Engineer: The target is a NusB/RsmB/TIM44 domain-containing protein from Mycoplasmatota.

Target sequence: MQNRRQFRLGIINVLYRYELMDQKINVNELFDSESNLSNEQFSHLEKIAKNYDFYKKAVSQFLKEGWSWERISPLIRAILINGAHELMSIEPKIIINESVEITKYYFEDEKNFYKMVNAILEKVYKFFVINEVILKKQD

Starting minibinder sequence: MKKRTRKLMNKFAKKASDHLRETSKNNPKDFKLLLKYRDRIRDILKKIREKAKDGDITKEEEKEFQKEADEAEEDYKAELKAAKEKENQ

Here is the predicted structure of the unmutated complex.
Amino acid sequence: MQNRRQFRLGIINVLYRYELMDQKINVNELFDSESNLSNEQFSHLEKIAKNYDFYKKAVSQFLKEGWSWERISPLIRAILINGAHELMSIEPKIIINESVEITKYYFEDEKNFYKMVNAILEKVYKFFVINEVILKKQD
Amino acid sequence: MKKRTRKLMNKFAKKASDHLRETSKNNPKDFKLLLKYRDRIRDILKKIREKAKDGDITKEEEKEFQKEADEAEEDYKAELKAAKEKENQ
């Protein structure tokens, strides 16, 4: 479990970097500046980069009234984007729990942040299932 | 975005993300100091984007932004060091 947590923290750290810049991920830049990323982490980030606008749109539709993507902390954006991506392939209870625990890790005294992450990712998952973006377990 | 601008923005954002990686383990007060630094870097990144609207930033502009980023980082390191020394007393 610690290895998967550290894997995700590394992903989120890179996403955070690009959210600070308000720029799209460029994987070529990562080869020069992120020497500690594994091949699996690079592949993970490539998939996020390819589908980023889709994940941003999916997350953004479930923000609370009065909230916009621009108002969300860069770190929370990173957690939500990675969470949306992993929901495509991994059990939602696992991904939502991990995303909430990572949010608590950074923002331990701020209940509103991890409650927001939980609520948004639950709705994103249901949206993915209803719109057949992901298939329920087959066979 | 032009070569010098993107290279400089990456440099500042990478430093900020490295500090997040280093700070995130143990101390809520350290995280507050990090967020203060993060906000200063975000402001600098916004200024860089504004300056670069009509073309790449100049070497003179790059020096000025580098000075701002260095000051933000030095203030963060000093505040973090002071907080750590107080904890050890």

Analyst: All structures here are computed rather than measured, as is every verdict on whether a change strengthens, weakens or maintains binding.

Engineer: What does R38H do in the binder's second helix?

Analyst: It ranks higher than the start and becomes the parent sequence. Arginine rests against target Y16 and L20. Histidine gives up the leucine contact but stays against Y16 and forms a hydrogen bond with it. That bond plausibly outweighs the losses, which include binder K14's bond to the backbone of target S33.

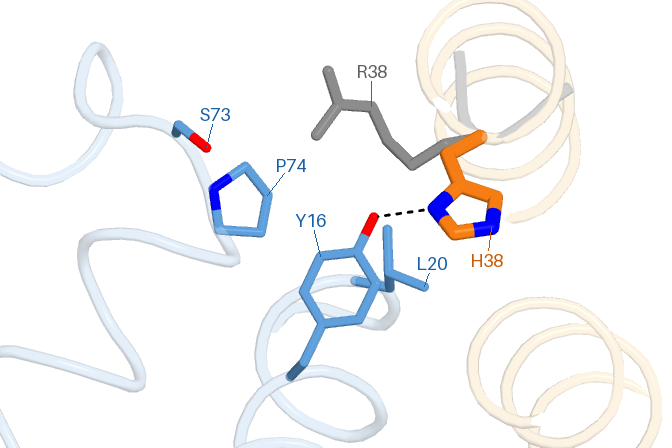
R38H beside target Y16 and L20, with the old side chain gray, the new one orange and target residues blue. Each close-up shows one of several predicted models, with close polar atoms joined by dashes; the text goes by what most predictions agree on, which may be fewer bonds.

Engineer: How about K14R/F31E, one change in each helix?

Analyst: This mutant ranks lower, so the parent sequence stays. Binder R14 gains a salt bridge to target E34 and a bond to the S33 backbone, but brings its positive charge near target R17. Binder E31 keeps target Y106 and F107 as neighbors and bonds to the F107 backbone, yet loses L75. Either charge repulsion or a carboxylate on a hydrophobic patch could be responsible.

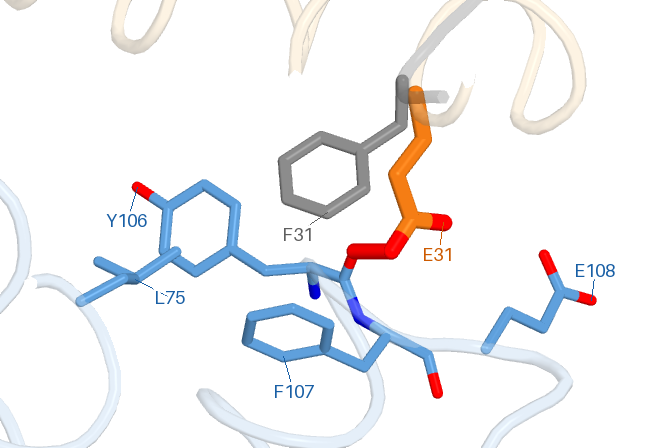
F31E with target L75, Y106 and F107.

Engineer: And K14D/R21A, both in the first helix?

Analyst: The pair ranks lower and is dropped. Aspartate forms a salt bridge with target R17 but also approaches the negative E34. Alanine cannot make the hydrogen bond that binder R21 offers target N13, and only grazes that residue. The two effects cannot be separated here.

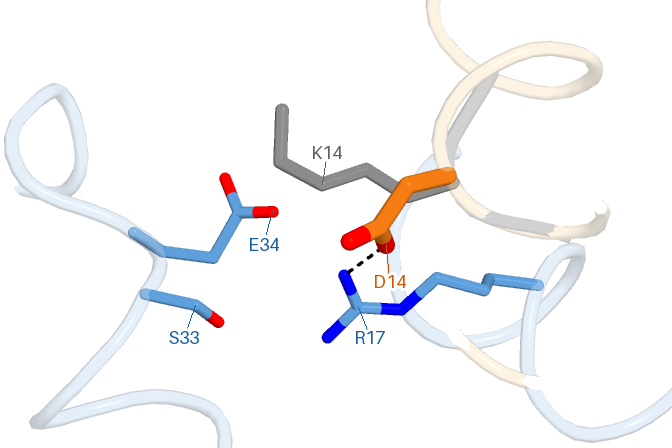
K14D with target R17, S33 and E34.

Engineer: What happens with S17E/H38I?

Analyst: It ranks below the parent sequence, and neither change is kept. In the first helix, E17 pairs with target R17 but sits near E34, and the binder's backbone bond to target N13 disappears. Isoleucine still touches target Y16 but has no polar group to bond with it. Either lost hydrogen bond may contribute.

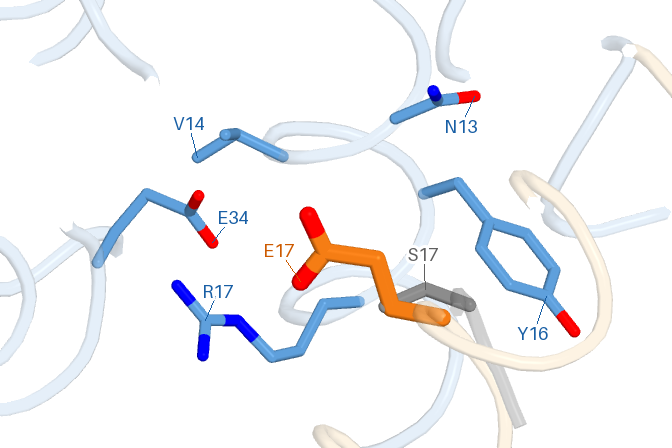
S17E among target N13, R17 and E34.

Engineer: Near the start of the first helix, what about R6Q?

Analyst: The ranking is about the same, and R6 stays. Glutamine preserves the hydrogen bond to target Q23 while giving up arginine's packing and salt bridge with target E29. That charge pair appears dispensable in this setting.

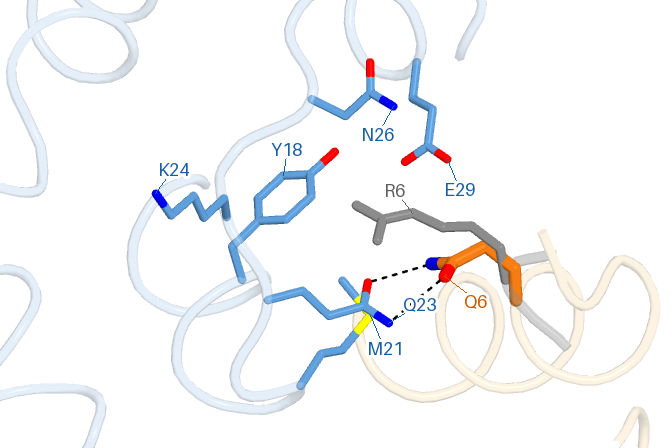
R6Q near target Q23, K24 and E29.

Engineer: How does L35K fare in the second helix?

Analyst: It ranks level with the parent sequence and is not adopted. Leucine lies against target F107, whereas lysine finds no lasting partner. Binder F31 also loses touch with target L75 and F107. The contacts do not explain why these losses cost so little.

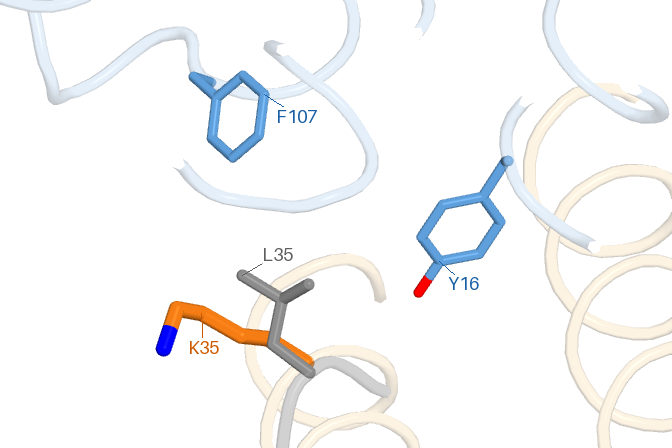
L35K with target Y16 and F107.

Engineer: Back at binder position 38, what does H38Q do?

Analyst: Glutamine ranks higher, making this the new parent sequence. It keeps histidine's hydrogen bond and packing with target Y16 and also reaches target L20, while binder S17 regains contact with Y16. A flexible, neutral amide seems to combine the packing that arginine offers with the bond that histidine offers.

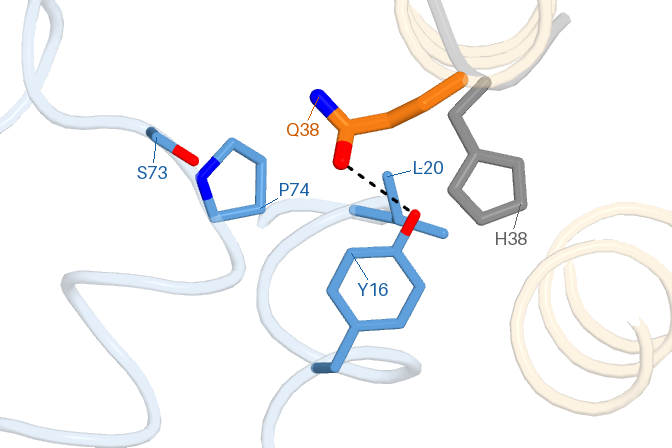
H38Q beside target Y16 and L20.

Engineer: What about S24A, late in the first helix?

Analyst: There is little difference in rank, so serine remains. Serine only brushes target Y105. Alanine settles against Y105 and Y106, and its backbone bonds to Y105, but the closer fit brings no evident gain in predicted binding.

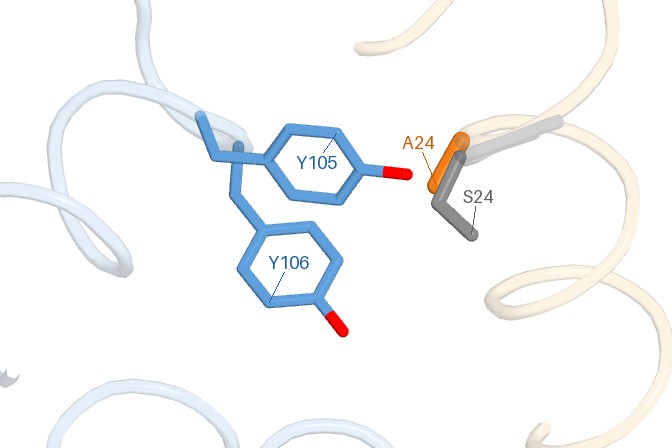
S24A with target Y105 and Y106.

Engineer: And S17H?

Analyst: That mutant ranks far lower and is discarded. Serine sits against target Y16, with its backbone bonded to target N13. Histidine instead presses on target N13 and R17 and bonds to E34. The backbone bond is lost, along with binder R21's bond to N13 and binder A13's contact with R17. The ring is probably too bulky for a place where the helix runs close to the target.

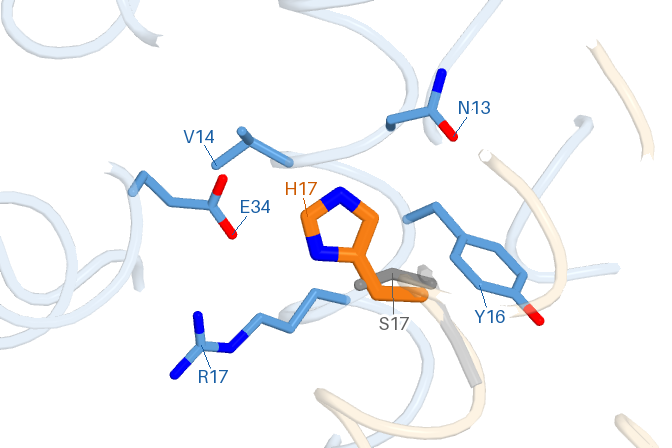
S17H among target N13, Y16, R17 and E34.

Engineer: What comes of A13S/R42M, which spans both helices?

Analyst: It ranks about even, leaving the parent sequence unchanged. Serine keeps alanine's contacts with target R17 and M21 and adds target L20. Methionine also reaches that leucine, stays on target P74 and removes a positive charge near target R77. However, arginine's bond to the target E70 backbone goes, as does binder R49's salt bridge with target D22. Gains and losses may cancel.

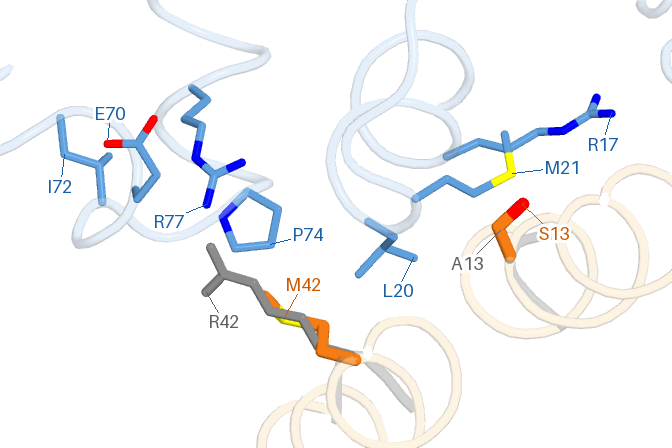
A13S/R42M with target R17, L20, M21, E70, P74 and R77.

Engineer: How does P28A/F31E compare?

Analyst: It ranks lower and is set aside. In the binder's loop, alanine makes fuller contact with target E108 than proline does. Binder E31 bonds to the E108 backbone, but loses target L75 and Y106 and lies near the acidic D109 and E110. Both mutants containing F31E fall in rank, suggesting that glutamate suits this spot poorly, though neither tests it alone.

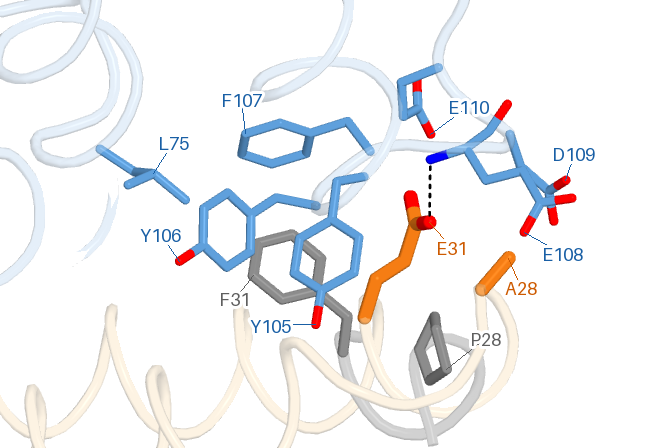
P28A/F31E near target L75, Y106, F107, E108, D109 and E110.

Engineer: What about F31M/L35F in the second helix?

Analyst: This pair ranks higher, and both changes enter the parent sequence. Methionine keeps only target Y106 from the old ring's contacts, while F35 takes over target L75 and F107, the latter scarcely reached by leucine. Binder S17 and S24 also gain hydrogen bonds to target N13 and Y105, respectively. Sharing the hydrophobic patch between successive helical turns may seat the binder better, but neither change can be credited alone.

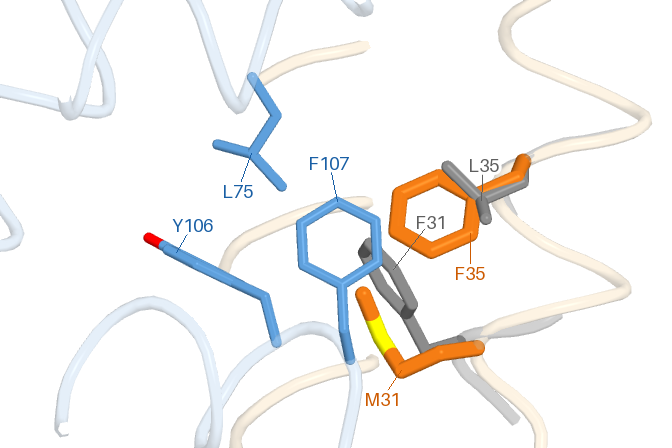
F31M/L35F with target L75, Y106 and F107.

Engineer: What is the effect of R42K?

Analyst: The rank hardly moves, and arginine is retained. Lysine likewise leans on target P74 and carries a positive charge near target R77, so the local chemistry is much the same. A new salt bridge between binder K14 and target E34 brings no clear benefit.

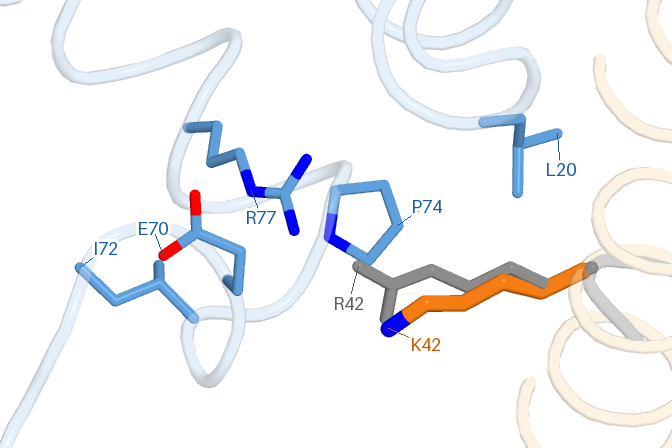
R42K beside target P74 and R77.

Engineer: And K14Y?

Analyst: It ranks alongside the parent sequence, which keeps K14. Tyrosine lies against target R17 as lysine does, and adds hydrogen bonds to target S33 and E34. These may do little more than replace bonds to water.

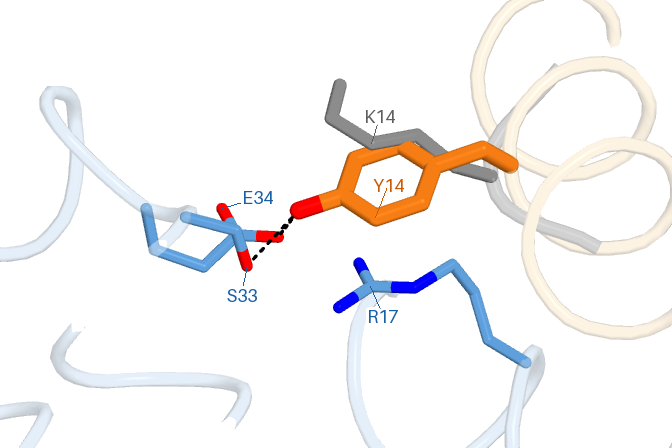
K14Y with target R17, S33 and E34.

Engineer: How does S17G turn out?

Analyst: Glycine ranks about the same and is not carried forward. It loses serine's side-chain bond to target N13 and its packing against Y16 and R17, but the backbone bond to N13 survives. Both the glutamate and histidine mutants lose that bond, so small size and a close backbone approach seem more important than the hydroxyl.

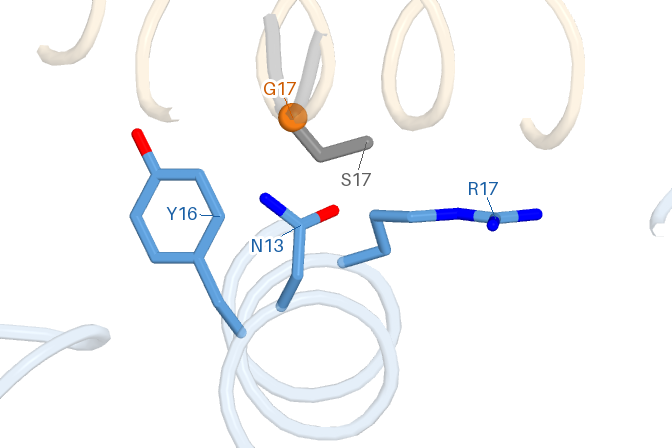
S17G beside target N13, Y16 and R17.

Engineer: What about L20M in the binder's first helix?

Analyst: The two rank similarly, so leucine stays. Methionine covers the same target Y16, L75 and Y106 and extends to N13, while binder S17 and S24 lose their side-chain hydrogen bonds. Either hydrophobic residue appears able to fill this space.

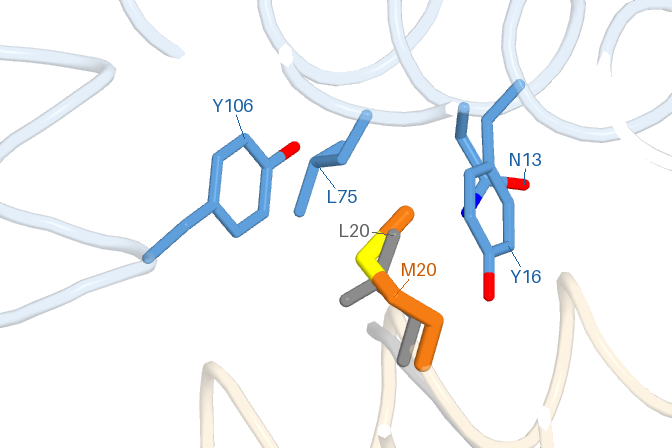
Binder L20M among target N13, Y16, L75 and Y106.

Engineer: One residue along, what does R21Q do?

Analyst: It leaves the ranking essentially unchanged and is not kept. Arginine donates a hydrogen bond to target N13, which glutamine hardly reaches. That bond therefore looks nonessential in this parent sequence.

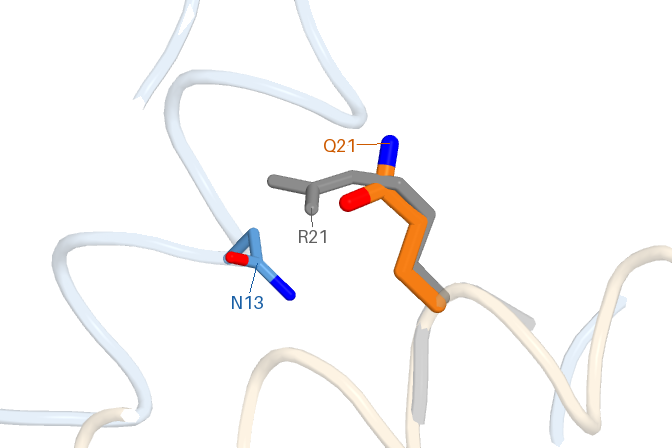
R21Q with target N13.

Engineer: And L45K in the second helix?

Analyst: This mutant roughly ties with the parent sequence, so L45 remains. Leucine touches target L20 and M21. Lysine holds on to M21, presumably through its hydrocarbon stretch, and forms a salt bridge with target D22. Binder R42 gains bonds to the backbone of target E19 and L20, but binder R6, N10 and R49 each lose some packing. The polar gains may simply offset the packing losses.

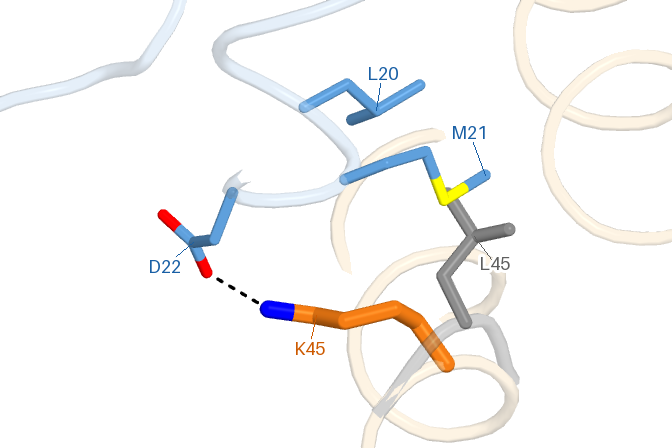
L45K near target L20, M21 and D22.

Engineer: Which design comes out best overall?

Analyst: The one carrying F31M/L35F/R38Q, with position 38 reached by way of histidine. It ranks far higher than the start.

Final sequence: MKKRTRKLMNKFAKKASDHLRETSKNNPKDMKLLFKYQDRIRDILKKIREKAKDGDITKEEEKEFQKEADEAEEDYKAELKAAKEKENQ

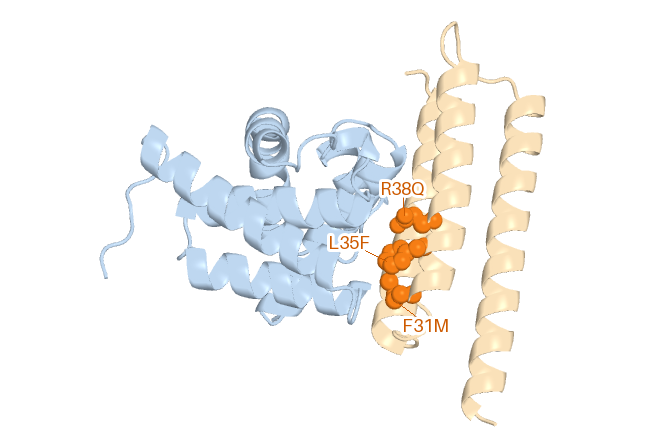
The whole final complex, with the target pale blue, the binder pale orange and side chains that differ from the start as orange spheres.

Engineer: So what does this target want from a binder?

Analyst: The predictions favor two helices that cover its hydrophobic surfaces, with well-placed hydrogen bonds alongside. Binder L20, M31 and F35 share the patch formed by target L75, Y106 and F107. Methionine at 31 with phenylalanine at 35 is the preferred pairing, and position 20 accepts leucine or methionine. Binder M9, A13 and L45 gather around target M21.

At binder position 38, the preference is for a neutral polar side chain that bonds to target Y16, best of all glutamine, which also reaches target L20. Position 17 does best small, as serine or glycine, with its backbone bonded to target N13. Binder positions 6, 14, 21, 24, 42 and 45 each tolerate a substitution, and an extra salt bridge or hydrogen bond there need not improve predicted binding.

The clearest thing to avoid is bulk at binder position 17. With less certainty, because those changes come in pairs, the predictions also disfavor glutamate at 31 and acidic residues at 14 or 17, where attraction to target R17 comes with a like charge at target E34.